# Mutating a nanobody against a bacterial translation elongation factor-like protein

The target is a bacterial translation elongation factor-like protein, or possibly one domain of it.

Target sequence: MKEQKPIGEVTHFYGHLGVAIVKFNKVVTVGTTLRFKGATTDFEETVGSMQYDHKSVEGAKKGQEVGLKVKQKAREGDLVFQV

Starting nanobody, numbered sequentially along the chain: EVQLQASGGGLVQAGGSLRLSCAASGSFSGKIVMAWYRQSPGKERELVAKSVPDYAIYADSVKGRFTISNDAAKNTVDLQMNSLKPEDTAVYYCNAELVTYDGGREIVYTVWGQGTQVTVSS

The two are predicted to dock like this:
């Protein structure tokens, strides 16, 4: 099994809102299953809601910071992988 | 300390539009989450819209009609209200959540602005 490179990084996390801000280094669409991994974080979640500039979008472009609704706790600096 | 000043309320006919503006003064070194709440007579205060970088949360009753926007350089949050209905009549409050961390634990402090009346006539 080959180790994948991260496709993004959590830049902000708002725990009381369940929102992670992720900067992606490639195109990622709603419906993609992501793995969030860091020192205290390891979970998978399928993207159900994504926003850019406060508007719903179907996908993130390379280099964009986008907001994701997540069900589990992440932290700033956590890496994001495509499953 | 952060203080909030809301403006832009008034009387409008159903189907009309209003834009509320909220200015924050003072400074805070942590994260700031800006929001609009509203309160109708006899009801509890309810969230209308909340904004963080690149993500907005709206009450279901206003989705598609209201838009929240931030200008971090001016420390303002605006609420554009379109297609207003009589049930949108309420006192609207600007809110800031001041978010900081202590040993990895998220701590949220809340600041409220003065209310501004919005009245939508049929």
């Amino acid at each position: 099994m080959k180790e994948q490179k991260p496709i993004g990084e959590v830049t902000h996390f708002y725990g009381h809102l369940g929102v992670a801000i992720v900067k992606f280094n490639k195109v990622v669409t709603v419906g993609t299953t992501l793995r969030f991994k860091g020192a205290t974080t390891d979970f998978e979640e399928t993207v159900g809601s994504m926003q850019y500039d406060h508007k719903s979008v179907e996908g993130a472009k390379k280099g964009q910071e986008v907001g994701l609704k997540v069900k589990q706790k992440a932290r700033e600096g956590d890496l994001v992988f495509q499953v | 300390e952060v203080q909030l000043q809301a403006s832009g309320g008034g009387l409008v006919q159903a189907g009309g539009s209003l834009r509320l503006s909220c200015a924050a003064s003072g400074s805070f070194s942590g994260k700031i989450v800006m929001a609009w709440y509203r309160q109708s007579p006899g009801k509890e205060r309810e969230l209308v819209a909340k904004s963080v970088p690149d993500y907005a949360i709206y009450a279901d009753s206003v989705k598609g009609r209201f838009t929240i926007s931030n200008d971090a350089a001016k420390n303002t949050v605006d609420l554009q209200m379109n297609s207003l209905k009589p049930e949108d009549t309420a006192v609207y409050y600007c809110n800031a959540e001041l978010v900081t961390y202590d040993g990895g634990r998220e701590i949220v402090y809340t600041v409220w602005g003065q209310g501004t009346q919005v009245t939508v006539s049929s």

Every structure and every verdict on binding here comes from computation, not measurement.

## V108P

Problem: Is predicted binding increased, decreased or unchanged by V108P, in the nanobody's CDR3 loop?

Solution: Decreased, by a wide margin. In the starting design, our first parent sequence, V108 rests against the target's H16. With proline there, the nanobody cannot be placed on the target with confidence. Proline restricts the backbone and lacks an amide hydrogen, so it may distort the loop. V108 stays.

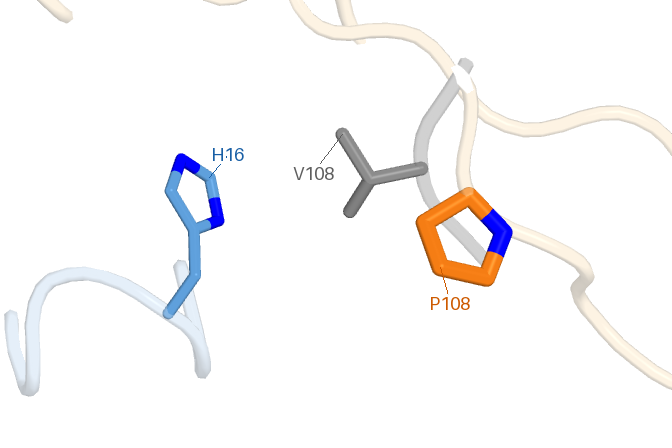
V108P beside target H16, with the old side chain in gray, the new one in orange and the target in blue. Here and below, any dashes link polar atoms that lie close in one sampled model; the text counts only contacts that most of the models share.

## V33Y

Problem: Is V33Y, in CDR1, enhancing, neutral or detrimental to modelled affinity?

Solution: Strongly detrimental. V33 lies against the ring of target Y14, and the tyrosine candidate yields no reliable model of the complex. A likely explanation is that a space suited to a compact valine cannot take a large aromatic ring. The mutation is dropped.

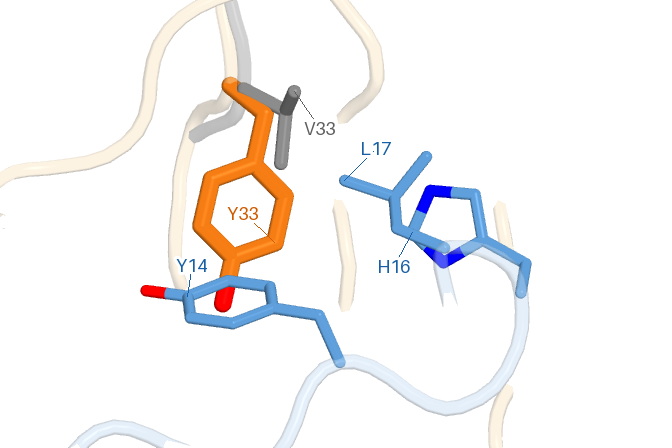
V33Y laid onto the parent's pose, with target Y14, H16 and L17.

## K31L

Problem: Is the CDR1 candidate K31L expected to be a stronger or weaker binder than the parent sequence?

Solution: Much weaker. K31 lies along target H12 and Y14 and forms a salt bridge with target E76. Leucine offers hydrocarbon surface but neither lysine's reach nor its charge. That may account for the loss, though the candidate's placement is too uncertain to show it. K31 is retained.

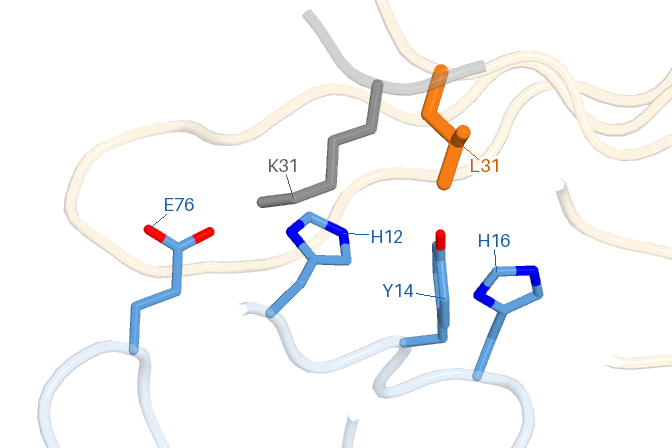
K31L with target H12, Y14, H16 and E76.

## E106T

Problem: In which direction, if any, does E106T in CDR3 move computed binding?

Solution: Sharply downward. E106 hydrogen-bonds to the target backbone at G15 and H16, and also bonds to and leans on the H16 side chain. No dependable binding mode emerges with threonine, which is neutral and probably too short to reach those partners. The glutamate stays.

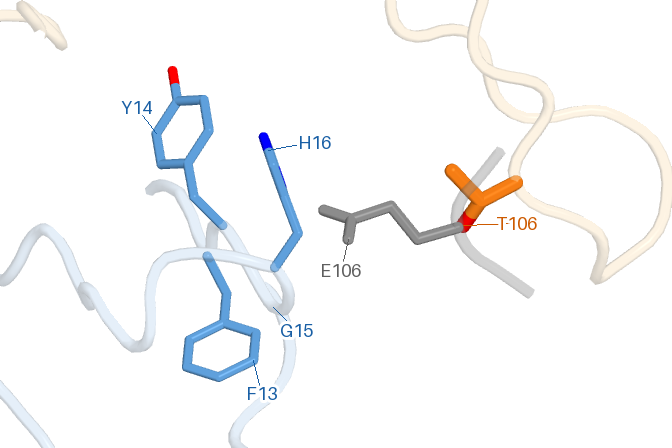
E106T superimposed on the parent's pose, with target F13, Y14, G15 and H16.

## V99S

Problem: Is predicted binding lower or higher after V99S, in CDR3?

Solution: Far lower. V99 only grazes target H16, yet the serine candidate has no trustworthy position on the target. So faint a contact does not explain the result. Perhaps the hydrophobic valine helps hold CDR3 in shape. The parent sequence is unchanged.

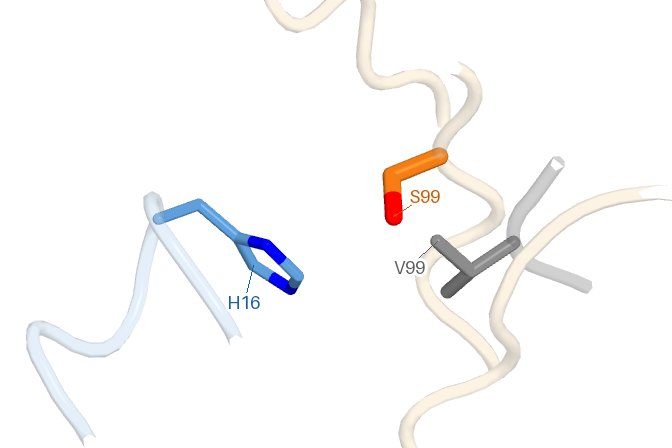
V99S near target H16.

## I57E

Problem: Does I57E, in CDR2, leave modelled binding increased, decreased or unchanged?

Solution: Essentially unchanged. I57 touches target L17, whereas glutamate forms a salt bridge with target K69. Elsewhere, the nanobody's V33 gains contact with L17 and its D54 gains a backbone hydrogen bond to target H54. In exchange, its S51 loses a hydrogen bond to H54, while D54 and Y55 lose contact with target Y52 and L68, respectively. Gains and losses appear to cancel, and I57 stays.

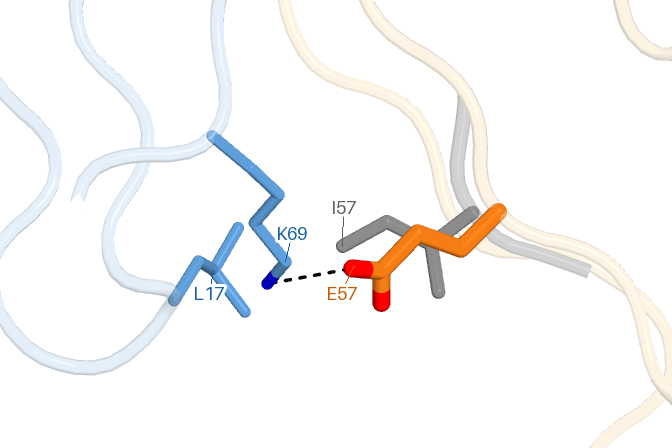
I57E with target L17 and K69.

## A56M

Problem: Is the predicted effect of A56M, in CDR2, on affinity enhancing, neutral or detrimental?

Solution: Severely detrimental. A56 makes a backbone hydrogen bond to target Q51 and sits against target H54. The methionine candidate gives no convincing complex. With the backbone this close to the target, a long side chain may be hard to accommodate. Alanine is kept.

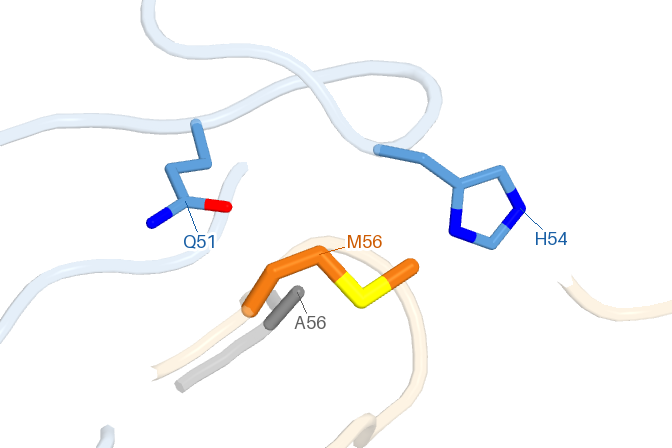
A56M with target Q51 and H54.

## K31N

Problem: Does K31N make a stronger or weaker predicted binder than the parent sequence?

Solution: Weaker, though the drop is smaller than with leucine. The candidate's orientation on the target is uncertain, so its contacts cannot be read. Asparagine is polar but short and uncharged, which suggests that polarity alone cannot replace lysine's salt bridge to target E76 and its packing along H12 and Y14. K31 remains.

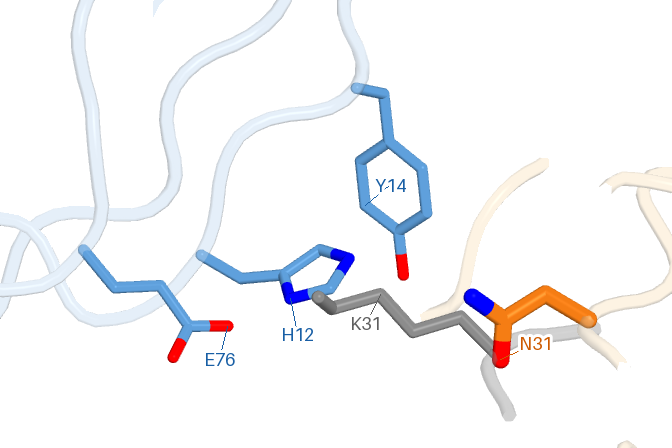
K31N with target H12, Y14 and E76.

## Y55L

Problem: Which way, if at all, does computed binding shift with Y55L in CDR2?

Solution: Steeply downward. Y55 spreads across target V19, Q51, G67, L68 and K69, and hydrogen-bonds to target S49. With leucine, the prediction settles on no clear arrangement. Leucine lacks both the broad, flat ring and the hydroxyl, so simply being hydrophobic seems insufficient here. The mutation is discarded.

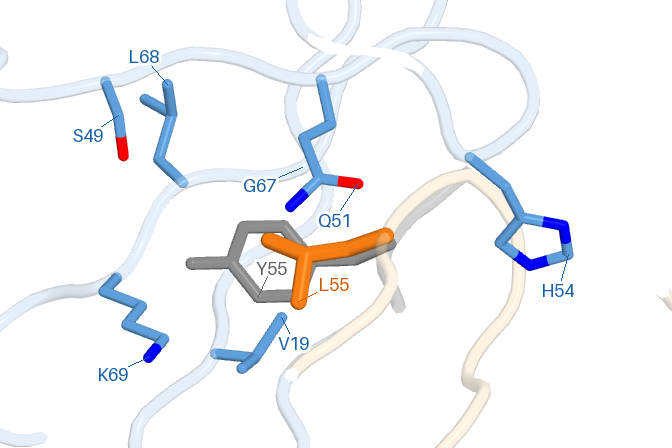
Y55L among target residues including V19, S49, Q51, G67, L68 and K69.

## D54Q

Problem: Is binding expected to be lower or higher after D54Q, in CDR2?

Solution: Higher. D54 contacts target Y52 and V66 and hydrogen-bonds to the backbone of target D53, but its negative charge sits close to that of target E65. Glutamine keeps those contacts, packs against E65 and adds a backbone-to-backbone hydrogen bond with target H54. The neutral amide probably relieves repulsion while preserving hydrogen bonding. This candidate becomes the parent sequence.

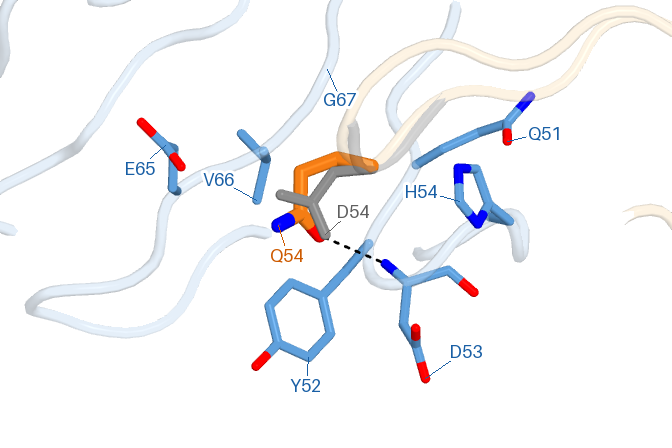
D54Q among target residues including Y52, D53, H54, E65 and V66.

## Y55E

Problem: With Q54 in place, is predicted binding increased, decreased or unchanged by Y55E?

Solution: Greatly decreased. Glutamate still touches target V19 and Q51, but gives up tyrosine's contacts with G67 and L68 and its hydrogen bond to S49. Farther off, the nanobody's K31 loses its contact with target Y14 and its salt bridge to E76. Taken with Y55L, this suggests that the ring helps seat the whole nanobody. Y55 stays.

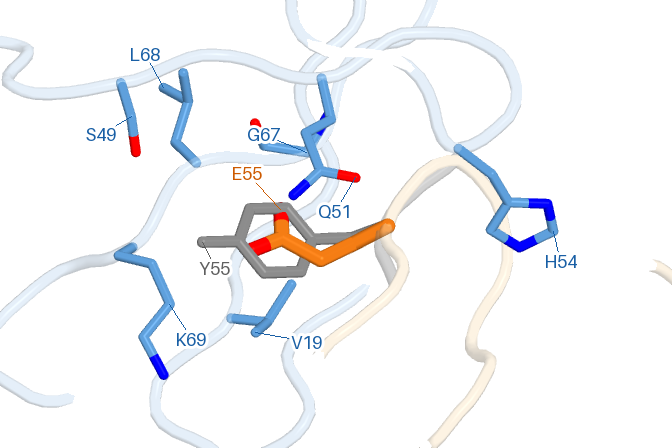
Y55E among target residues including V19, S49, Q51, G67 and L68.

## A56N

Problem: Is A56N enhancing, neutral or detrimental to computed affinity?

Solution: Detrimental. Like alanine, asparagine makes the backbone hydrogen bond to target Q51 and contacts target H54. The differences lie elsewhere: the nanobody's K31 loses its salt bridge to target E76, and its Q54 parts from target Y52. Q54 gains a backbone hydrogen bond to H54, and nanobody Y101 meets target H12, apparently without making up the cost. The larger side chain may nudge the nanobody out of position, and it is not adopted.

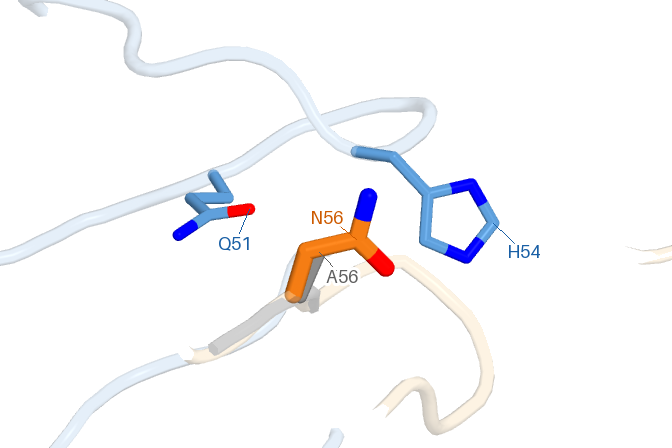
A56N with target Q51 and H54.

## V108K

Problem: Is the V108K candidate modelled as a stronger or weaker binder than the parent sequence?

Solution: Far weaker. Lysine still lies against target H16, but the nanobody's nearby E106 loses its packing against target G15 and its hydrogen bonds to the backbone of G15 and H16. Since proline also fares badly, the compact valine may serve to keep this stretch of CDR3 aligned with the target. V108 is kept.

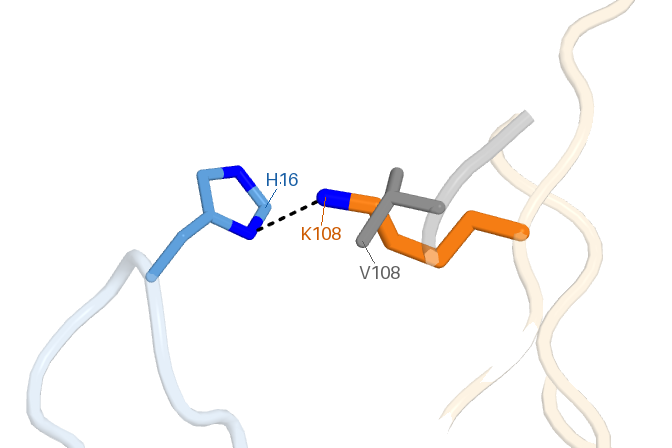
V108K beside target H16.

## A56I

Problem: What is the direction of any change in predicted binding with A56I?

Solution: Downward, and by a lot. Position 56 keeps its contacts with target Q51 and H54, but the nanobody's V52 loses its backbone hydrogen bond to H54. As with asparagine, K31 separates from target E76 and Q54 from target Y52. New contacts from Q54 to target I21 and from Y101 to target H12 do not compensate. Methionine, asparagine and isoleucine are all larger than alanine, which points to size as the shared problem. A56 stays.

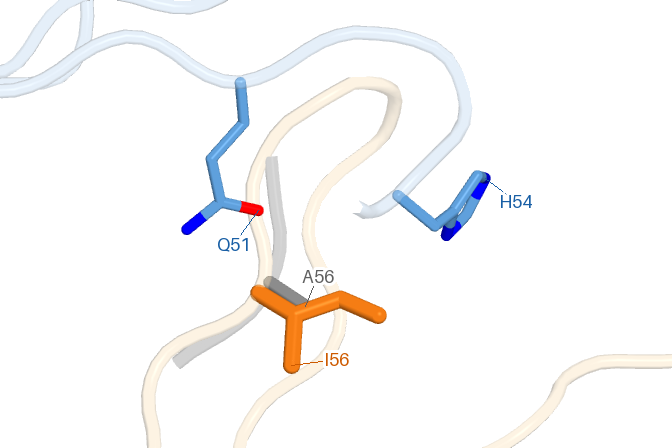
A56I with target Q51 and H54.

## G103D

Problem: Is computed binding increased, decreased or unchanged by G103D, in CDR3?

Solution: About unchanged. Neither glycine nor aspartate makes lasting contact with the target, which is probably why the added charge is tolerated. The nanobody's E106 picks up packing against target H16, with no clear benefit. The mutation is not carried forward.

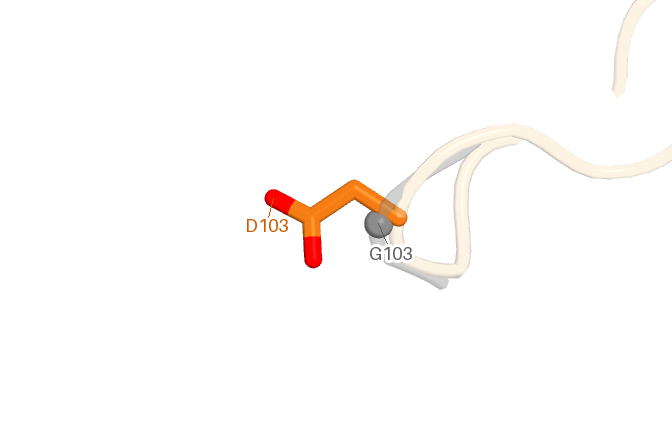
G103D, with no target residue close enough to be drawn.

## S51Y

Problem: For predicted affinity, is S51Y in CDR2 enhancing, neutral or detrimental?

Solution: Enhancing. In the current parent sequence, S51 merely brushes target H54. Tyrosine both packs against that histidine and hydrogen-bonds to it, and the nanobody's Q54 gains a backbone hydrogen bond to it too. The longer side chain seems to bridge a gap that serine hardly spans, outweighing the loss of Y55's hydrogen bond to target S49. S51Y joins D54Q in the parent sequence.

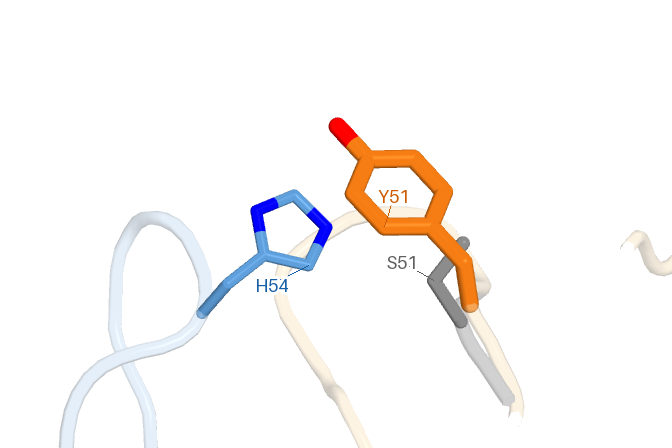
S51Y beside target H54.

## T100S

Problem: Is the CDR3 candidate T100S expected to bind more strongly or more weakly than the parent sequence?

Solution: Neither; the two are about on par. Threonine has no consistent contact with the target here, and neither does serine, so removing a methyl group appears to matter little. The parent sequence keeps T100.

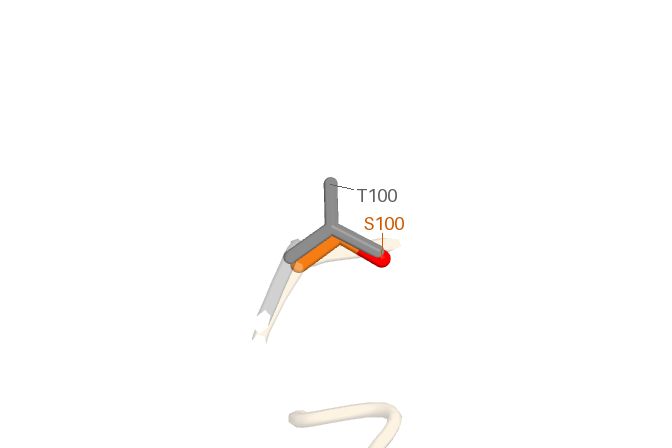
T100S, with no target residue near enough to be shown.

## V52I

Problem: Is modelled binding lower or higher after V52I, in CDR2?

Solution: Higher. V52 rests on target Y14 and makes a backbone hydrogen bond to target H54. Isoleucine preserves both and also reaches target L17 and V19. Its extra carbon likely fills this hydrophobic patch more completely, while its valine-like branching leaves the backbone undisturbed. The mutation is kept.

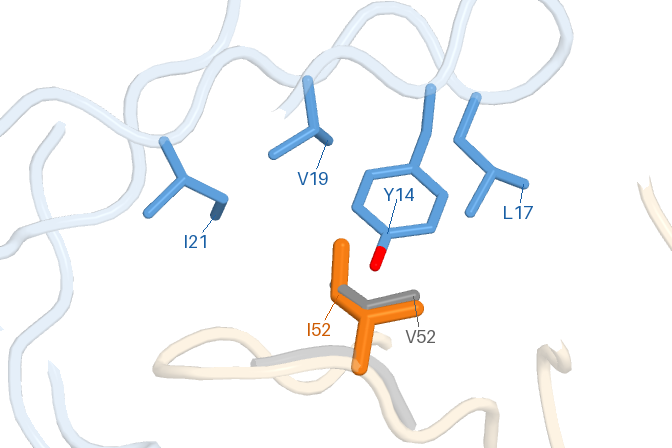
V52I with target Y14, L17, V19 and I21.

## The final design: S51Y, V52I and D54Q

The best design overall carries these three CDR2 mutations. It is predicted to bind far better than the starting nanobody, and its interface is modelled with confidence.

Final sequence: EVQLQASGGGLVQAGGSLRLSCAASGSFSGKIVMAWYRQSPGKERELVAKYIPQYAIYADSVKGRFTISNDAAKNTVDLQMNSLKPEDTAVYYCNAELVTYDGGREIVYTVWGQGTQVTVSS

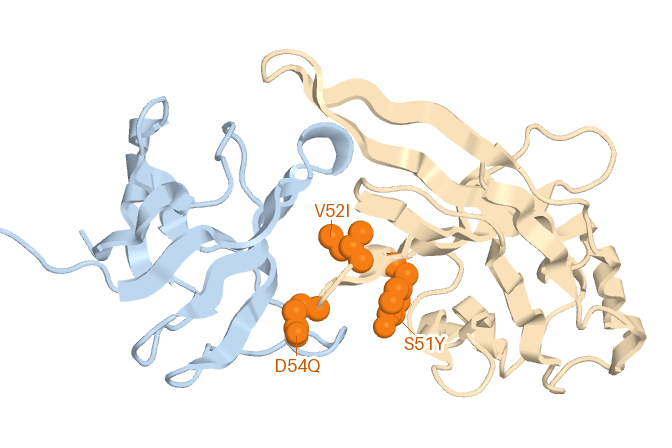
The whole final complex, with the target in pale blue, the nanobody in pale orange and the side chains that differ from the start as orange spheres.

## What this target wants from a binder

The predictions favor a CDR2 whose backbone hydrogen-bonds to the target's Q51 to H54 loop and whose side chains fit the surface around it. That means a tyrosine at nanobody position 51 to reach target H54, an isoleucine at 52 for the hydrophobic patch of target Y14, L17 and V19, and a neutral glutamine at 54 beside the target's acidic E65. Position 55 does best with tyrosine's broad ring over target V19, Q51 and G67, and position 56 with a small alanine.

In the other loops, the predictions favor the original residues. CDR1 uses the long, positive K31 to pair with target E76 and the compact V33 against target Y14. CDR3 uses E106 to hydrogen-bond to target G15 and H16, apparently supported by the valines at 99 and 108.

The changes to avoid, on this computed evidence, are added bulk at nanobody positions 33 and 56, negative charge at 54, loss of the ring at 55, shorter neutral residues at 31 and 106, serine at 99, and proline or lysine at 108. Positions 57, 100 and 103 each tolerate the one substitution tried, without a predicted gain.